# Mutating a nanobody against a bacterial DUF433 protein

The surface this nanobody covers on its target, a bacterial DUF433 domain-containing protein, is part helix and part loop. Both parts mix charged side chains with aromatic and other nonpolar ones.

Target sequence: MDFQGRITINPSVRFGKPCVRGTRLTVGDVLGFLASGMGEAELLEDFPQLSHDDVLACLAYAADRERLLLSLTTAA

Starting nanobody (VHH, 122 residues): QVQLVESGGGLVQAGGSLRLSCAASGFTHDHYLVAWFRRAPGKEREFVAAITWRIGSTFYTDSVKGRFTISRDHAKNTVSLQMNSLRPEDTAVYYCAALDLKEKSPEDNYYWGQGTRVTVSA

Every complex described here is a computed model, and every binding outcome is a prediction from such models, not a measurement. Residues are numbered sequentially along each chain, not by an antibody scheme. Each mutant is made from the best design so far, called the parent, and is compared with it.

## Lys102→His

Does the Lys102→His mutant represent an improvement in predicted binding?

No, a large regression. In the parent, Lys102 of CDR3 hydrogen-bonds to the backbone of target Asp46 and lies against target Phe47. The mutant cannot be placed on the target with confidence, so its contacts are unknown. Histidine may lack the reach and flexibility to do both of lysine's jobs. Lys102 stays.

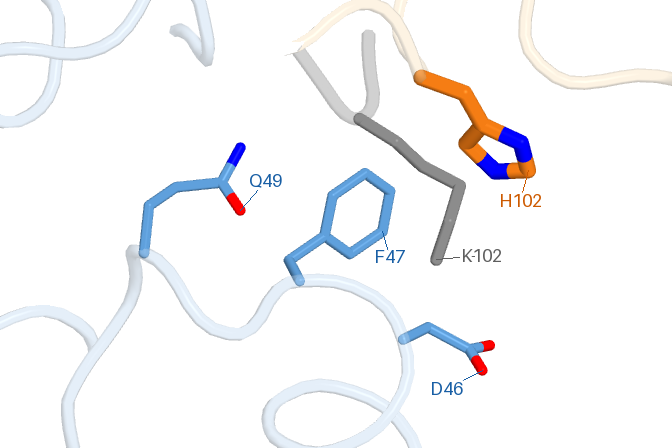
Lys102→His, with the old side chain in gray, the new one in orange, and target Asp46, Phe47 and Gln49 in blue. In every panel, a dashed line is a polar contact in that particular model; the text counts only contacts that most of the models share.

## Ser105→Gly

Could Ser105→Gly give the binder a tighter modelled hold on the target?

Yes, a tighter hold is predicted. Ser105 in CDR3 makes a backbone hydrogen bond to target Arg24. Glycine keeps it and adds backbone-to-backbone bonds with target Gly22 and Arg24, probably because a residue without a side chain lets the two loops settle closer. Binder Pro106 trades target Thr23 for Val13, and binder Lys104 leaves target Gln49. This mutant becomes the parent.

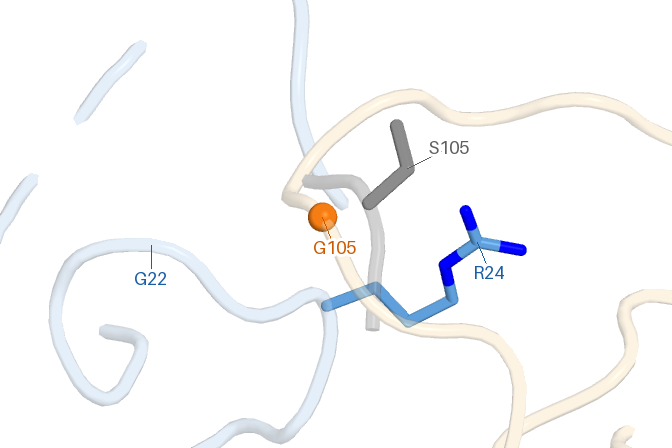
Ser105→Gly beside target Gly22 and Arg24.

## His29→Asn

Would His29→Asn be expected to mature affinity?

No, predicted affinity stays about flat. Neither residue at this CDR1 position makes a lasting contact with the target, which may be why the swap matters so little. Binder Ile55 loses its contact with target Gly32 at no evident cost. The parent keeps His29.

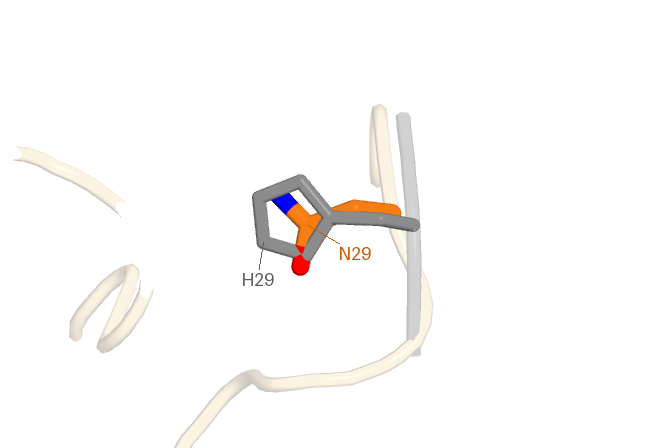
His29→Asn, with no target residue near enough to be drawn.

## Tyr110→Gln

Is Tyr110→Gln predicted to help, hurt or be neutral?

It hurts badly. Tyr110 in CDR3 rests against target Phe15, a loop residue also contacted by the binder's framework Phe37 and Phe47. With glutamine, no reliable arrangement of the complex emerges. A smaller, polar side chain plausibly leaves a gap in this cluster of aromatic rings. Tyr110 is retained.

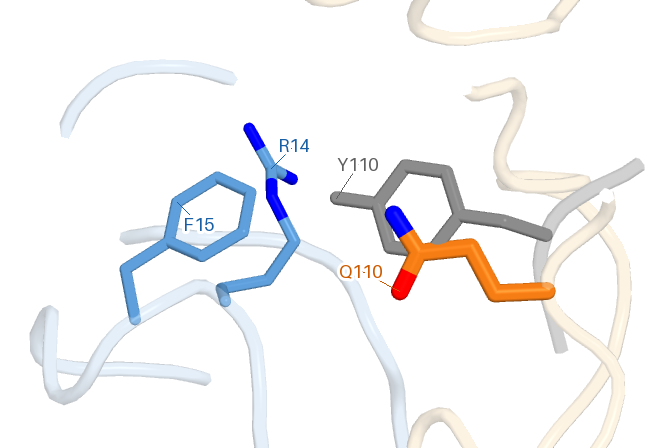
Tyr110→Gln with target Arg14 and Phe15.

## Thr52→Ile

Would ordering Thr52→Ile be expected to give me a better binder than the parent?

Yes, a better binder is predicted. Thr52 in CDR2 only grazes target Asp29, whereas isoleucine packs against Phe33 on a target helix. Both side chains branch at the same point, but isoleucine is longer and wholly nonpolar, which likely suits the aromatic ring. Ile52 joins Gly105 in the parent.

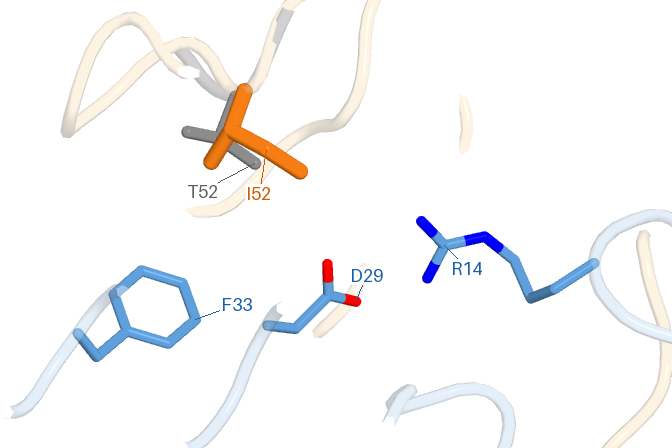
Thr52→Ile with target Arg14, Asp29 and Phe33.

## Leu99→Gln

Which word fits the predicted effect of Leu99→Gln: beneficial, detrimental or neutral?

Detrimental, and strongly so. Leu99 in CDR3 leans on target Arg24. Glutamine does too, and binder Leu33 even gains a contact with target Arg14, so the contacts do not explain the drop. One possibility is that the polar amide is shielded from water without finding a hydrogen-bond partner. Leu99 stays.

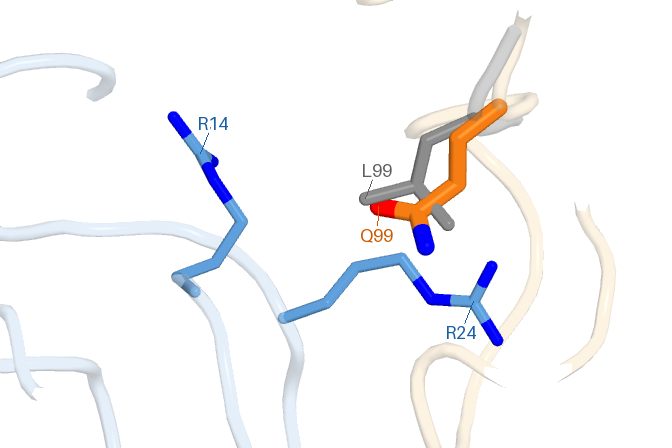
Leu99→Gln with target Arg14 and Arg24.

## Ile55→His

Does Ile55→His improve modelled binding to the target?

No, it is a large regression. Ile55 in CDR2 covers Gly32, Phe33 and Ser36 on a target helix. Histidine keeps the last two but loses Gly32, and a new salt bridge between binder Glu103 and target Arg24 does not compensate. A flat, polar ring may fit the shallow spot over a glycine less well than a branched hydrocarbon does. The Gly32 contact alone is unlikely to be the reason, since His29→Asn loses it harmlessly. The parent is unchanged.

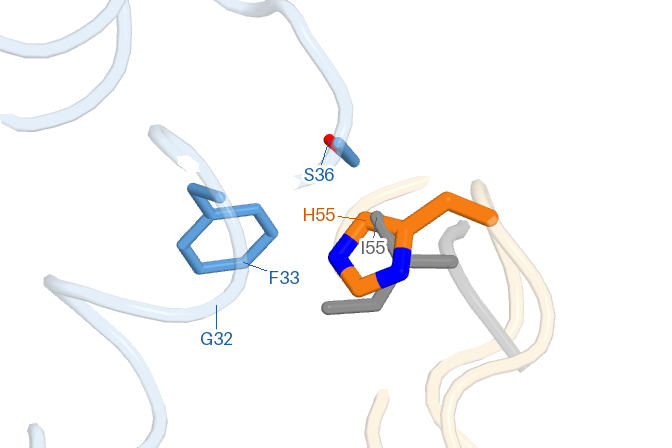
Ile55→His with target Gly32, Phe33 and Ser36.

## Asn109→Trp

Could Asn109→Trp tighten the binder's computed grip?

No, the predicted grip is looser. Asn109 in CDR3 only brushes target Arg24, and the much larger tryptophan does no more. Meanwhile binder Gly105 loses its backbone-to-backbone bond with that arginine, suggesting that the bulk disturbs the loop and offers nothing in return. Asn109 is kept.

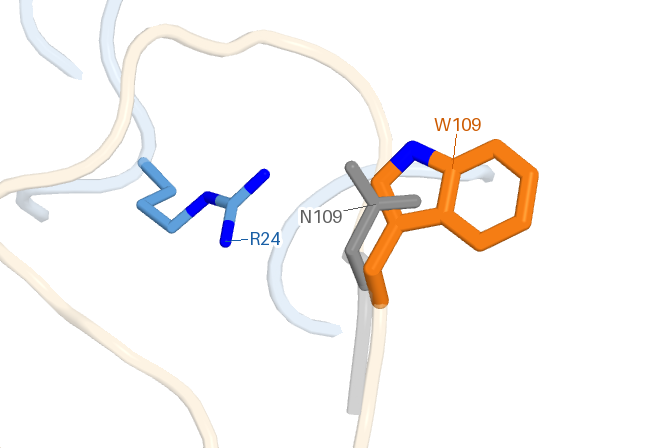
Asn109→Trp beside target Arg24.

## His31→Tyr

Would the models count His31→Tyr as an affinity-maturing mutation?

Yes, it matures predicted affinity. His31 in CDR1 sits against target Phe33, Asp46 and Phe47 and hydrogen-bonds to the aspartate. Tyrosine preserves all of this and also reaches target Met38, so it probably fills this largely nonpolar patch more completely.

Other contacts shift too. Binder Arg54 gives up its salt bridge with target Asp46 and meets target Met38, binder Glu103 forms a salt bridge with target Arg24, and binder Lys104 returns to target Gln49. Binder Leu101 loses touch with target Leu25 and Gln49. Tyr31 is carried forward with Ile52 and Gly105.

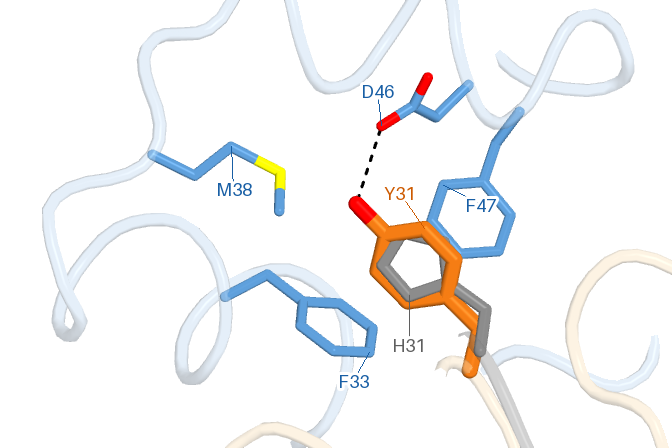
His31→Tyr with target Phe33, Met38, Asp46 and Phe47.

## Asp100→Ser

Does Asp100→Ser help predicted binding, hurt it or leave it alone?

It hurts. Both residues at this CDR3 position hydrogen-bond to target Arg24 through their backbone, so the contacts offer no explanation. The aspartate side chain might help to shape the loop or favor the approach of a positive residue. The parent keeps Asp100.

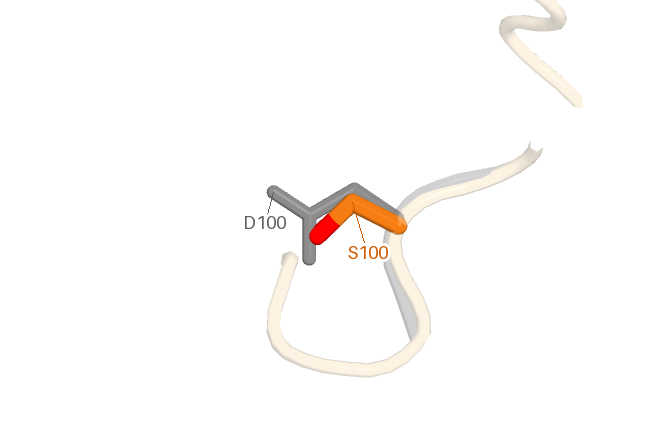
Asp100→Ser, with no target residue close enough to appear.

## Ile52→Arg

If I ordered Ile52→Arg, should I expect a better binder than I have now?

No, a far worse one is predicted. Ile52 packs against target Phe33. With arginine, the nanobody docks differently, and the new side chain touches target Phe3 and Leu68 and forms a salt bridge with target Asp64. These lie outside the parent's site, which suggests that a long, charged residue is poorly accommodated in the original position. Ile52 stays.

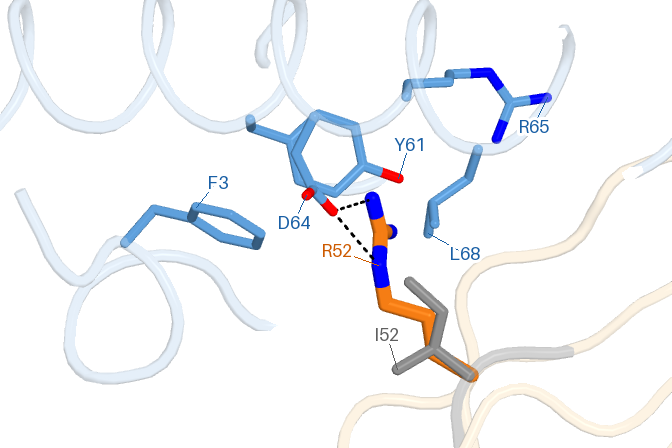
Ile52→Arg, with the old binder overlaid on the new pose, near target Phe3, Tyr61, Asp64, Arg65 and Leu68.

## Lys102→His, revisited

In the current parent, is Lys102→His predicted to be beneficial, detrimental or neutral?

Severely detrimental, as before. Here Lys102 bonds to the backbone of target Asp46, lies against target Phe47 and makes a backbone hydrogen bond to target Gln49. Histidine retains only the Asp46 bond. This supports the idea that lysine's long hydrocarbon stem matters as well as its polar tip. The mutation is again set aside.

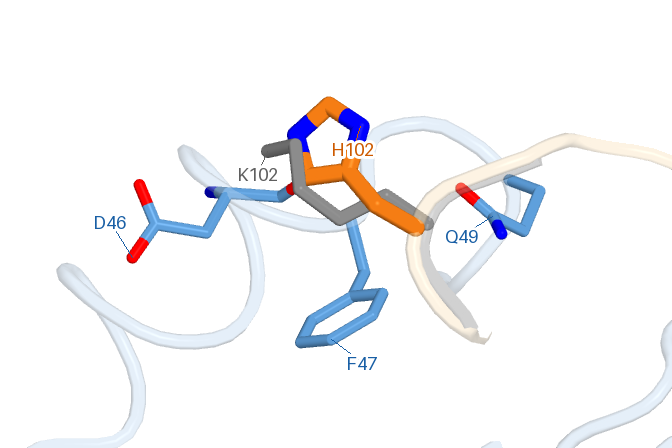
Lys102→His with target Asp46, Phe47 and Gln49.

## Tyr31→Thr

Is the Tyr31→Thr mutant an improvement in computed binding?

No, a steep regression. Threonine still touches target Phe33 and Phe47, but loses tyrosine's contacts with target Met38 and Asp46, including the hydrogen bond. Although it too has a hydroxyl, it appears too short to span the patch. Binder Lys102 gains a salt bridge with target Asp46, while binder Lys104 slips off target Gln49. Tyr31 remains.

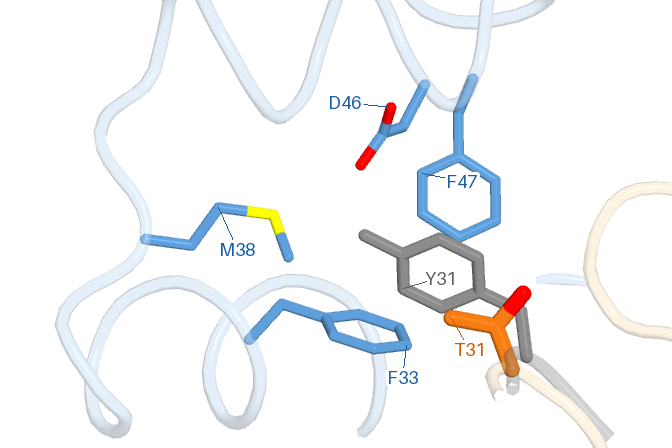
Tyr31→Thr with target Phe33, Met38, Asp46 and Phe47.

## Glu103→Tyr

Could Glu103→Tyr give a tighter hold in the models?

No, the modelled hold is looser. Glu103 in CDR3 both packs against target Arg24 and pairs with its charge. Tyrosine keeps the packing and makes a backbone hydrogen bond, but cannot form the salt bridge. Binder Lys104 and Gly105 each lose a backbone bond to the same arginine, so the cost may reflect both the missing charge and a shifted loop. Glu103 stays.

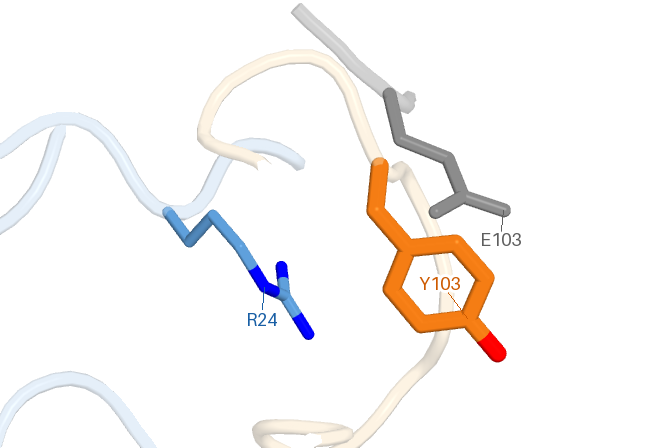
Glu103→Tyr beside target Arg24.

## Glu107→Gly

Would Glu107→Gly be predicted to mature affinity?

No, computed affinity is roughly unchanged. Glu107 in CDR3 makes a backbone hydrogen bond to target Arg24, which glycine hardly reaches. Binder Asp108 also loses its contacts with target Val13 and Arg14. However, binder Asn109 picks up a hydrogen bond to target Arg24, which may offset these losses. The parent retains Glu107.

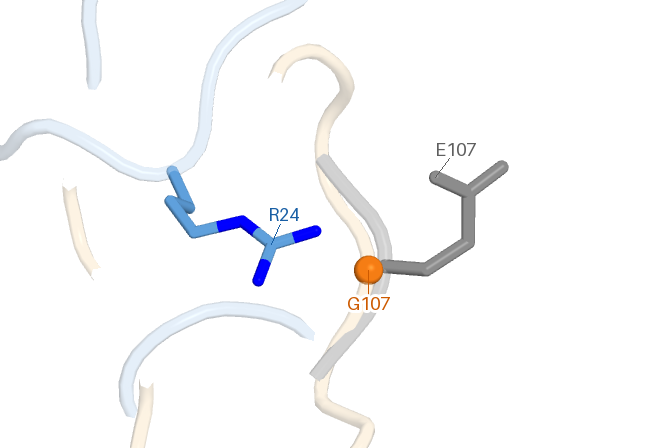
Glu107→Gly beside target Arg24.

## Tyr31→Arg

How does Tyr31→Arg rate for predicted binding: helpful, harmful or neutral?

Very harmful. Arginine keeps contact with target Phe33, Asp46 and Phe47 and forms a salt bridge with the aspartate, as does binder Lys102. Binder Leu101 also regains target Leu25 and Gln49. Yet both this position and binder Arg54 lose target Met38, and binder Lys104 loses target Gln49. Taken with histidine and threonine, this suggests that a large ring reaching the methionine is worth more than extra charge pairing. Tyr31 is kept.

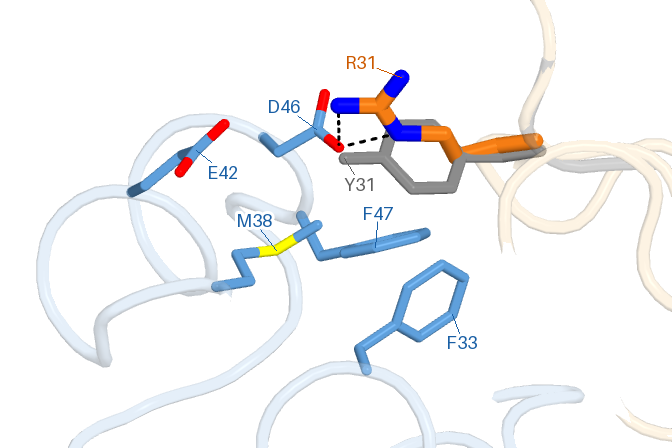
Tyr31→Arg with target Phe33, Met38, Glu42, Asp46 and Phe47.

## Glu103→Arg

Would ordering Glu103→Arg get me a better predicted binder?

No, a worse one. The salt bridge with target Arg24 gives way to two positive charges close together. The new arginine makes a backbone hydrogen bond to that residue, and binder Gly105 gains a backbone-to-backbone bond with target Gly22, but these appear insufficient. Both replacements of Glu103 fall short, which points to its negative charge as the useful feature. The parent is unchanged.

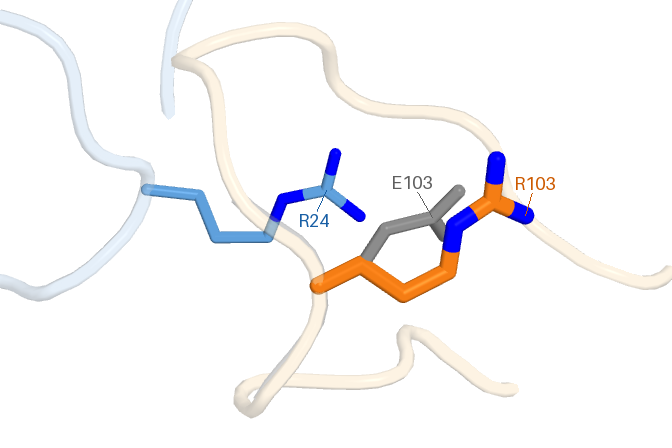
Glu103→Arg beside target Arg24.

## Asp108→Glu

Is the modelled effect of Asp108→Glu best called beneficial, detrimental or neutral?

Neutral. Asp108 in CDR3 touches target Val13 and hydrogen-bonds to the backbone of target Arg14. Glutamate, one carbon longer, does both and also packs against that arginine. Binder Gly105 gains a backbone-to-backbone bond with target Gly22, while binder Glu103 loses its salt bridge with target Arg24, so gains and losses may cancel. Asp108 stays.

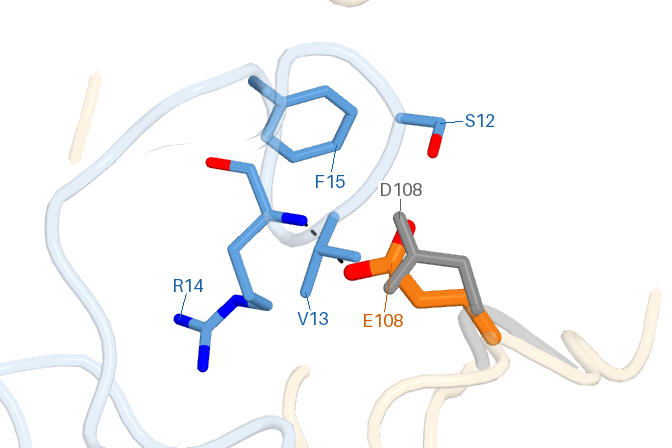
Asp108→Glu with target Ser12, Val13, Arg14 and Phe15.

## The resulting design

The best design overall is His31→Tyr/Thr52→Ile/Ser105→Gly, with one mutation in each CDR. It is predicted to bind far better than the starting nanobody, although confidence in its modelled interface is only moderate.

Final sequence: QVQLVESGGGLVQAGGSLRLSCAASGFTHDYYLVAWFRRAPGKEREFVAAIIWRIGSTFYTDSVKGRFTISRDHAKNTVSLQMNSLRPEDTAVYYCAALDLKEKGPEDNYYWGQGTRVTVSA

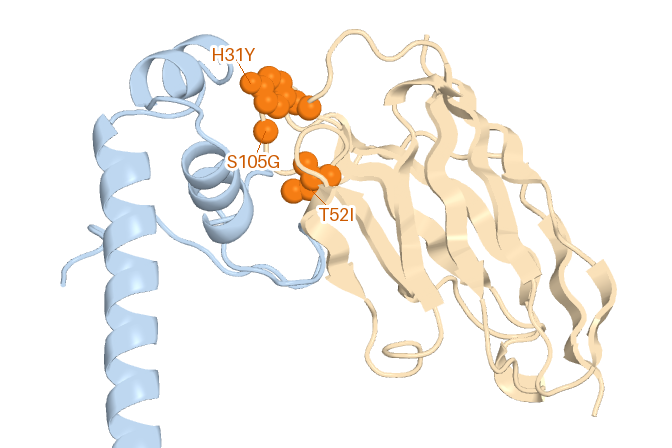
The whole final complex, with the target in pale blue, the binder in pale orange and the side chains that differ from the start as orange spheres.

## What this target wants from a binder

Around target Phe33, the predictions favor well-fitted nonpolar packing: isoleucine at binder positions 52 and 55, and at 31 a tyrosine that reaches target Met38 while bonding to target Asp46. Nearby, they favor a long, flexible lysine at binder position 102, lying against target Phe47.

Around target Arg24, they favor a CDR3 that offers backbone hydrogen bonds, with glycine at 105, nonpolar leucine at 99 and acidic residues at 100 and 103. Target Phe15 appears to prefer aromatic partners: the binder's framework Phe37 and Phe47, and probably Tyr110, whose contact is seen in an earlier parent. Binder positions 29, 107 and 108 each tolerate the one substitution tried.

The predictions disfavor polar or charged replacements at binder positions 52, 55, 99 and 110, a short or positive side chain at 31, histidine at 102, tryptophan's bulk at 109, and loss of the negative charge at 100 or 103. Several of the poorest mutants gain a salt bridge, so the predictions favor preserving close packing over adding a charge pair at its expense.